Designing a nanobody against bacterial small ribosomal subunit protein bS16

The target, bS16: MAVRIRMMRMGRKNRPFYRIGAFDAHEERDGMSIENLGTYDPMESNNEKQVTLKRERVDYWLSVGAKPTETVASIFKKLGIAFKK

The starting nanobody, numbered sequentially along its chain: QVQLVESGGGLVQAGGSLRLSCAASGFTYSNSYVAWFRRAPGKEREFVAAINWKRGSTYYADSVKGRFTISRDHAKNTVSLQMNSLRPEDTAVYYCAANVRRYNEDGYVTYKYYWGQGTRVTVSA

All structures here are computed models, and the effects on binding are predictions that no experiment has tested.

1. The first swap is p.Tyr113Glu in the binder's CDR3 loop. The starting design has no reliable placement on the target, so the tyrosine has no assignable contacts. The variant is a far better predicted binder and becomes the template, the best design so far and the basis for the next step. Glu113 forms a salt bridge with target Lys54 and rests against target Asn36, hydrogen bonding to its backbone. The charge pair probably helps anchor the loop.

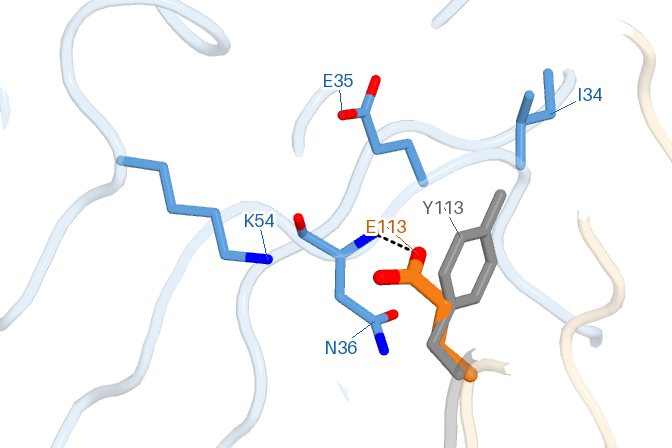
The p.Tyr113Glu swap, with the old side chain in gray, the new one in orange, and target Ile34, Glu35, Asn36 and Lys54 in blue. Throughout, dashed lines are the polar contacts of just the one model drawn; the text goes by what most predictions agree on, which may be fewer bonds.

2. Also in CDR3, p.Asn99Asp replaces an amide that touches target Ser33 and hydrogen bonds to target Asn36 and the Ile34 backbone. Predicted binding is improved, and the swap joins the template. Asp99 makes a salt bridge with target Arg19 and a hydrogen bond to Ser33, while binder Val109 gains contact with target Met10. The likely benefit is a negative charge placed beside the arginine with almost no change in size.

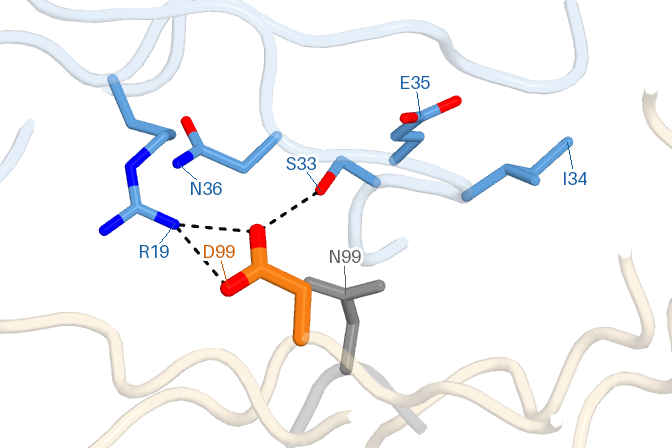
The p.Asn99Asp swap beside target Arg19, Ser33, Ile34 and Asn36.

3. This step pairs p.Asn31Leu in CDR1 with p.Tyr111Leu in CDR3. Asn31 touches target Met32, while Tyr111 lies against target Met8, Met10 and Arg19 and hydrogen bonds to that arginine through its backbone. The pair is predicted to bind far worse and is dropped. Leu31 has no stable contact, Leu111 loses Met10, and binder Val109 loses its hold on target Met10 and Gly11. A loosened CDR3 may be responsible, but neither swap can be singled out.

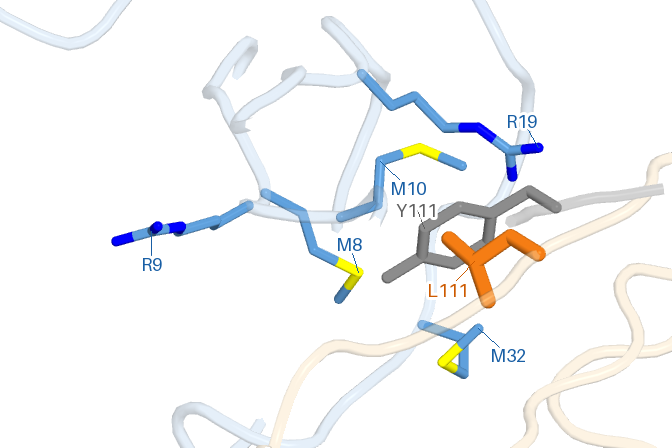
The p.Tyr111Leu swap with target Met8, Met10 and Arg19.

4. The swap p.Tyr111Phe removes only the hydroxyl from the ring lying against target Met8, Met10 and Arg19. Predicted binding is essentially unchanged, and the template keeps tyrosine. Phe111 preserves the same packing and backbone hydrogen bond, which suggests that the hydroxyl contributes little.

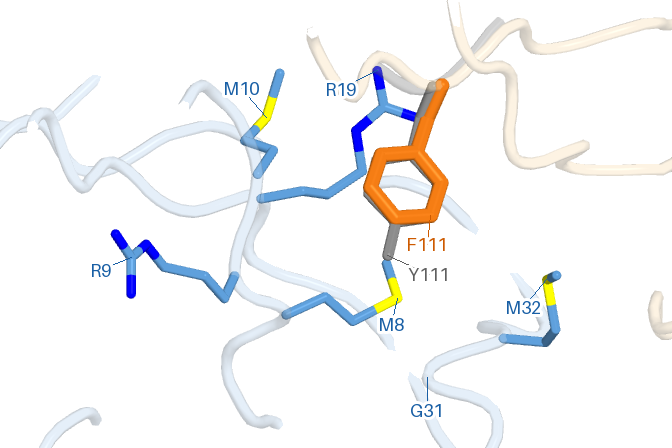
The p.Tyr111Phe swap with target Met8, Met10 and Arg19.

5. In CDR2, p.Arg55Gly comes together with p.Tyr59Phe. Arg55 forms a salt bridge with target Glu27, and Tyr59 touches target Met1. The result is a better predicted binder, so both swaps are carried forward. Gly55 makes no lasting contact, while Phe59 lies against target Asp24 as well as Met1. Either the added packing or glycine's backbone freedom could outweigh the lost salt bridge; the step does not separate them.

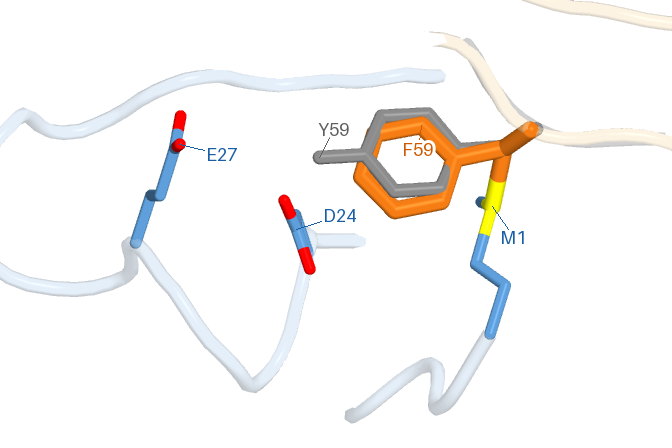
The p.Tyr59Phe swap near target Met1, Asp24 and Glu27.

6. With p.Phe59His, a polar ring replaces the one touching target Met1 and Asp24. The variant is predicted to bind about equally well, and Phe59 stays. His59 keeps both contacts and adds a hydrogen bond to Asp24. That bond may only repay the cost of taking polar groups out of water.

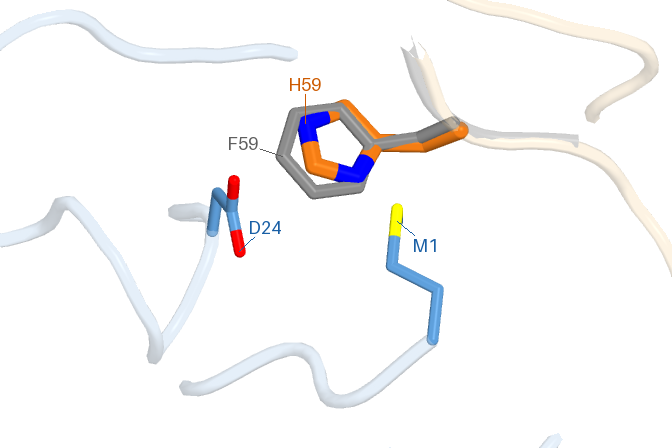
The p.Phe59His swap beside target Met1 and Asp24.

7. The swap p.Glu113Tyr restores the starting residue in place of the glutamate that engages target Asn36 and Lys54. Predicted binding is greatly reduced, and the template keeps Glu113. Tyrosine spreads over target Ile34, Glu35 and Asn36 and hydrogen bonds to the Ile34 backbone. However, the salt bridge disappears, and binder Trp115 loses contact with target Glu35. Broader packing at position 113 apparently cannot replace the charge pair.

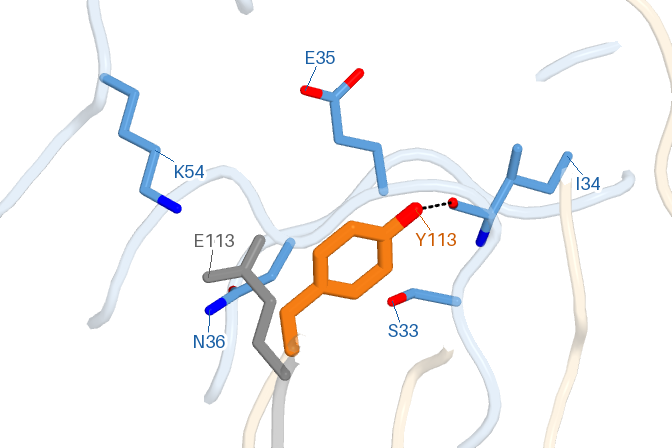
The p.Glu113Tyr swap with target Ile34, Glu35, Asn36 and Lys54.

8. Next, p.Asp99Glu lengthens the acid that binds target Arg19 and Ser33 by one methylene group. It is predicted to destabilize the complex strongly and is not kept. Glu99 retains both interactions and also touches target Met32, but binder Glu113 loses its hydrogen bond to target Asn36, and binder Trp115 leaves target Glu35. Fitting the longer chain may displace the neighboring parts of the binder, so charge alone seems insufficient.

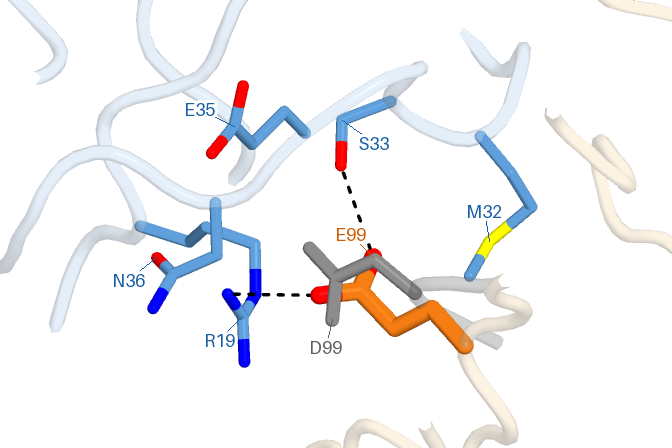
The p.Asp99Glu swap near target Arg19, Met32 and Ser33.

9. The swap p.Tyr111Lys puts a flexible, positive side chain where the ring meets target Met8, Met10 and Arg19. This is a far poorer predicted binder, and Tyr111 remains. The nanobody no longer has a reliable placement, so no new contacts can be described. Plausibly, lysine is repelled by Arg19 and is poorly accommodated beside the nonpolar methionines.

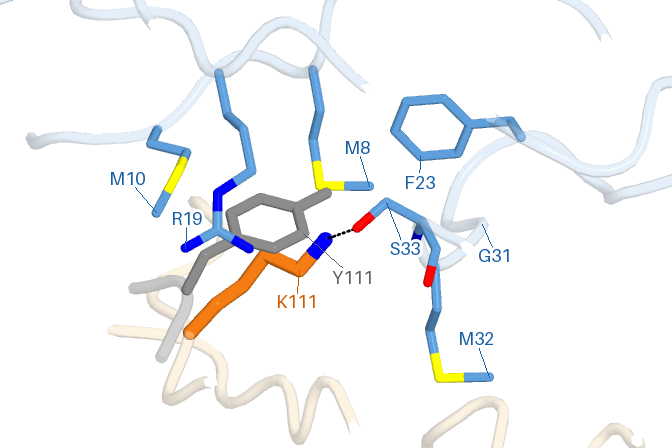
The p.Tyr111Lys swap with target Met8, Met10, Arg19 and Phe23.

10. In CDR1, p.Tyr33Arg replaces a residue that hydrogen bonds to target Asp24 and rests on target Met32 and Ile34. Predicted binding stays about level, and the template is unaltered. Arg33 forms salt bridges with target Asp24 and Glu27 and lies along target Met32, Ser33 and Ile34. Losses elsewhere may offset these gains, since binder Glu113 gives up its hydrogen bond to target Asn36 and binder Trp115 its contact with target Glu35.

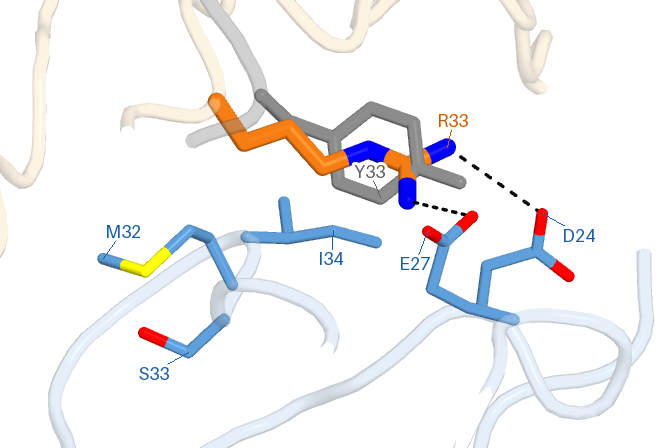
The p.Tyr33Arg swap among target Asp24, Glu27, Met32 and Ile34.

11. The swap p.Ser32Thr adds a methyl group to a CDR1 residue that only grazes target Met32. There is no appreciable change in predicted binding, and serine is retained. Thr32 merely brushes target Met32 and Ser33, so this position probably contributes little to the interface.

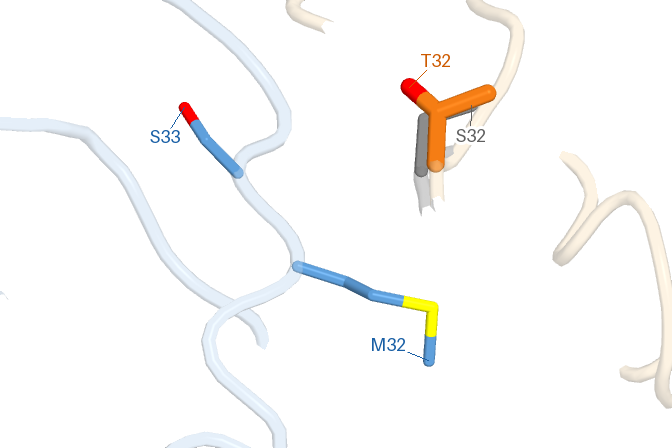
The p.Ser32Thr swap beside target Met32 and Ser33.

12. Here p.Ser32Thr is combined with p.Tyr111Ala, altering both the light contact with target Met32 and the ring against target Met8, Met10 and Arg19. The pair is predicted to bind about as well as the template, which stays as it is. Thr32 remains peripheral, and Ala111 loses the ring's packing but makes a backbone hydrogen bond to Arg19. The ring thus appears dispensable. The contacts do not explain why its loss costs so little.

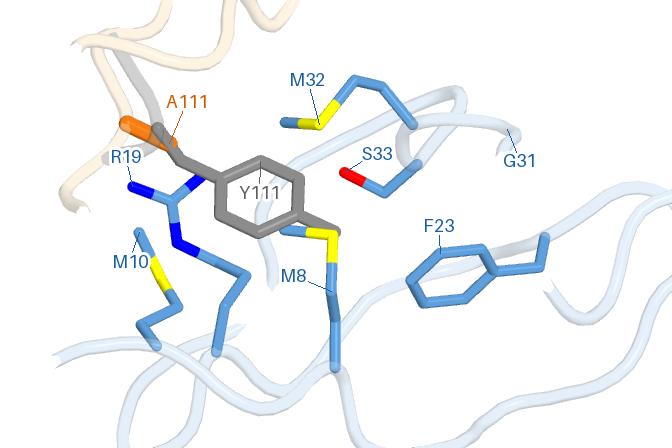
The p.Tyr111Ala swap with target Met8, Met10 and Arg19.

13. With p.Asp99Ser, a small neutral residue replaces the partner of target Arg19 and Ser33. Predicted binding is sharply reduced, and the swap is discarded. Ser99 makes only glancing contact with target Met32 and Ser33, and binder Tyr33, Val109 and Tyr111 each lose some packing. This suggests that the aspartate helps seat the surrounding interface.

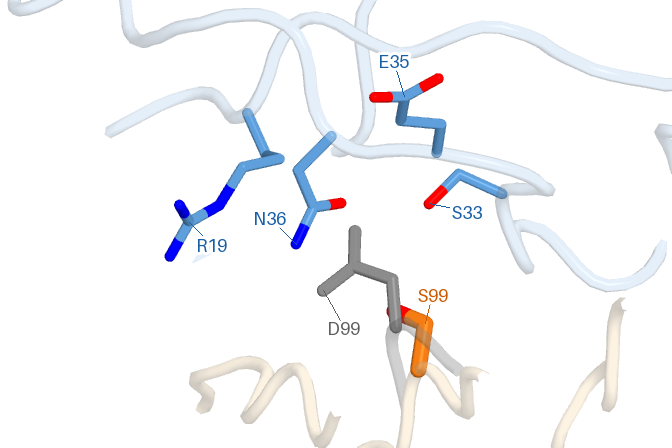
The p.Asp99Ser swap near target Arg19 and Ser33.

14. This step combines p.Arg101Lys and p.Glu113Tyr in CDR3. Arg101 hydrogen bonds to the backbone of target Arg9, and Glu113 engages target Asn36 and Lys54. The variant is a much poorer predicted binder, so neither swap is kept. Lys101 touches target Met32 instead, and Tyr113 again covers target Ile34 to Asn36 without a salt bridge. Given step 7, the tyrosine could account for the decline, leaving the lysine's effect uncertain.

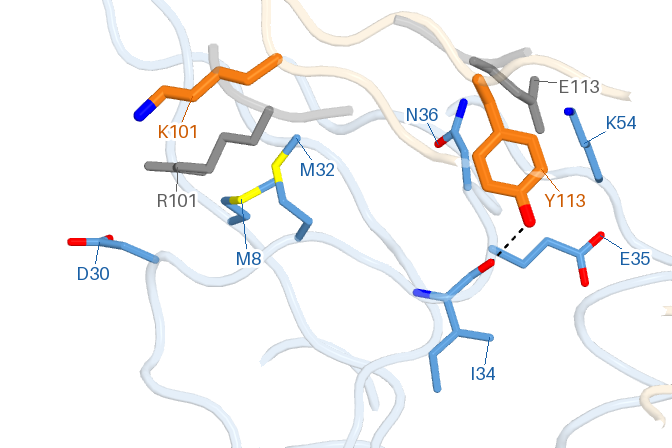
The p.Arg101Lys and p.Glu113Tyr swaps with target Met32, Ile34, Asn36 and Lys54.

15. The CDR3 swaps p.Asp99His and p.Val109Gln come together. Asp99 binds target Arg19 and Ser33, while Val109 touches target Met10 and shares a backbone hydrogen bond with target Gly11. Together they are predicted to destabilize the complex greatly, and both are dropped. His99 lies along target Ser33 to Glu35 and bonds to the Ile34 backbone, with no bridge to Arg19. Gln109 only skims the target from Met8 to Gly11. Either loss could contribute.

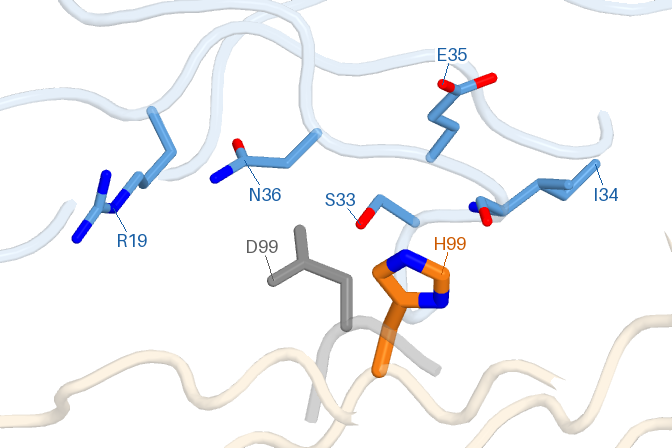
The p.Asp99His swap with target Arg19, Ser33, Ile34 and Glu35.

16. Next come p.Phe59Ile, at the contact with target Met1 and Asp24, and p.Arg101Trp, at the hydrogen bond to the backbone of target Arg9. The pair is predicted to bind worse and is not adopted. Ile59 keeps its neighbors and adds target Ile34, while Trp101 trades the hydrogen bond for packing against target Met8, Met10 and Met32. The added nonpolar contact apparently fails to compensate for the lost bond or altered shapes, though the individual effects are unresolved.

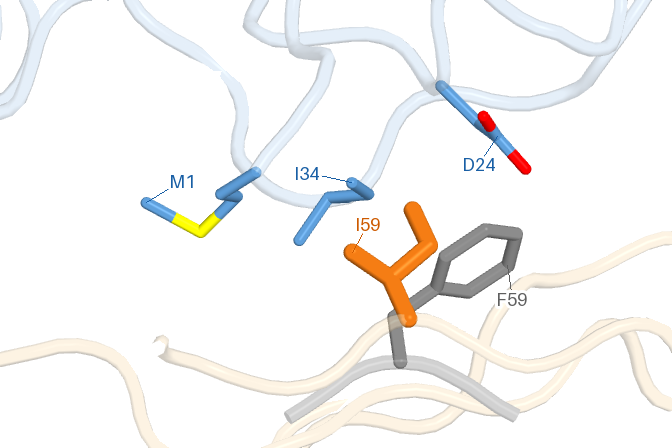
The p.Phe59Ile swap beside target Met1, Asp24 and Ile34.

17. The swap p.Asp99Leu puts a similarly branched but nonpolar side chain in place of the partner of target Arg19 and Ser33. Predicted binding is much reduced, and Asp99 stays. Leu99 hardly reaches target Met32 and Ser33, while binder Tyr108 and Val109 lose packing against target Gly11 and Met10, respectively. Leucine's inability to make either polar interaction is the likely cause.

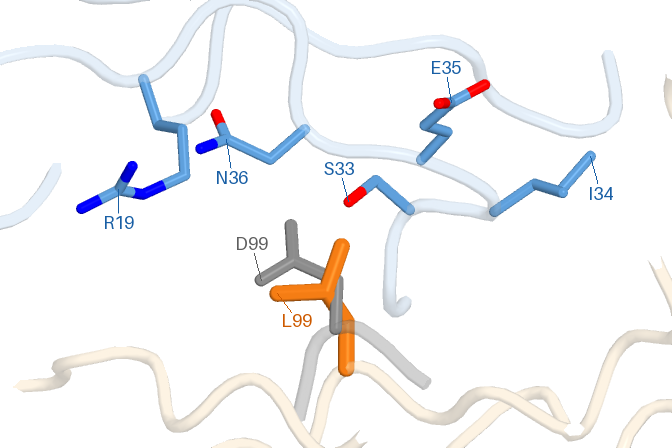
The p.Asp99Leu swap near target Arg19 and Ser33.

18. With p.Asp99Asn, the acid that engages target Arg19 and Ser33 reverts to the starting amide. This is a poorer predicted binder, and the template stands. Asn99 hydrogen bonds to the backbone of target Ile34 in place of both interactions. Because the two side chains are nearly the same size, the comparison points to a benefit from the charge, in agreement with step 2.

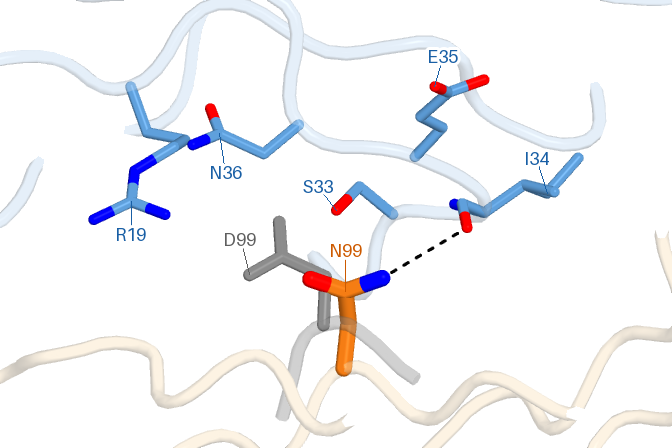
The p.Asp99Asn swap with target Arg19, Ser33 and Ile34.

The best design overall carries p.Arg55Gly, p.Tyr59Phe, p.Asn99Asp and p.Tyr113Glu. It is a far better predicted binder than the starting nanobody, and its interface is modeled with confidence.

Its sequence: QVQLVESGGGLVQAGGSLRLSCAASGFTYSNSYVAWFRRAPGKEREFVAAINWKGGSTFYADSVKGRFTISRDHAKNTVSLQMNSLRPEDTAVYYCAADVRRYNEDGYVTYKEYWGQGTRVTVSA

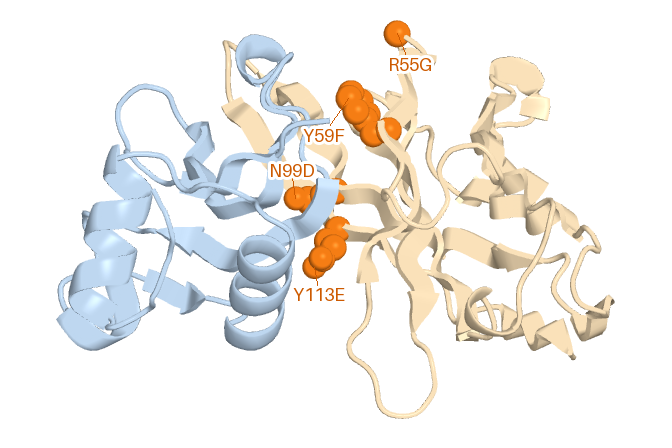
The whole final complex, with the target in pale blue, the binder in pale orange, and side chains that differ from the start as orange spheres.

Against bS16, the predictions most clearly favor two acids in the binder's CDR3: glutamate at 113 for target Lys54 and Asn36, and aspartate at 99 for target Arg19 and Ser33. Position 99 appears to need both negative charge and short reach. Nearby, binder Tyr108, Val109 and Tyr111 cover the target stretch from Met8 to Arg12, and binder Arg101 bonds to its backbone. Position 111 tolerates phenylalanine and, alongside binder Thr32, even alanine.

At binder position 59, phenylalanine or histidine suits target Met1 and Asp24 in designs carrying Gly55, and position 33 accepts tyrosine or arginine. The binder's framework also makes modeled contacts: Phe37 and Phe47 meet target Trp61, while Arg45 and Trp115 meet target Glu35. No step tests these framework residues.

The predictions argue against a neutral or longer side chain at binder position 99, tyrosine at 113 and lysine at 111. They favor preserving the two CDR3 salt bridges and the fit around them over adding contacts for their own sake.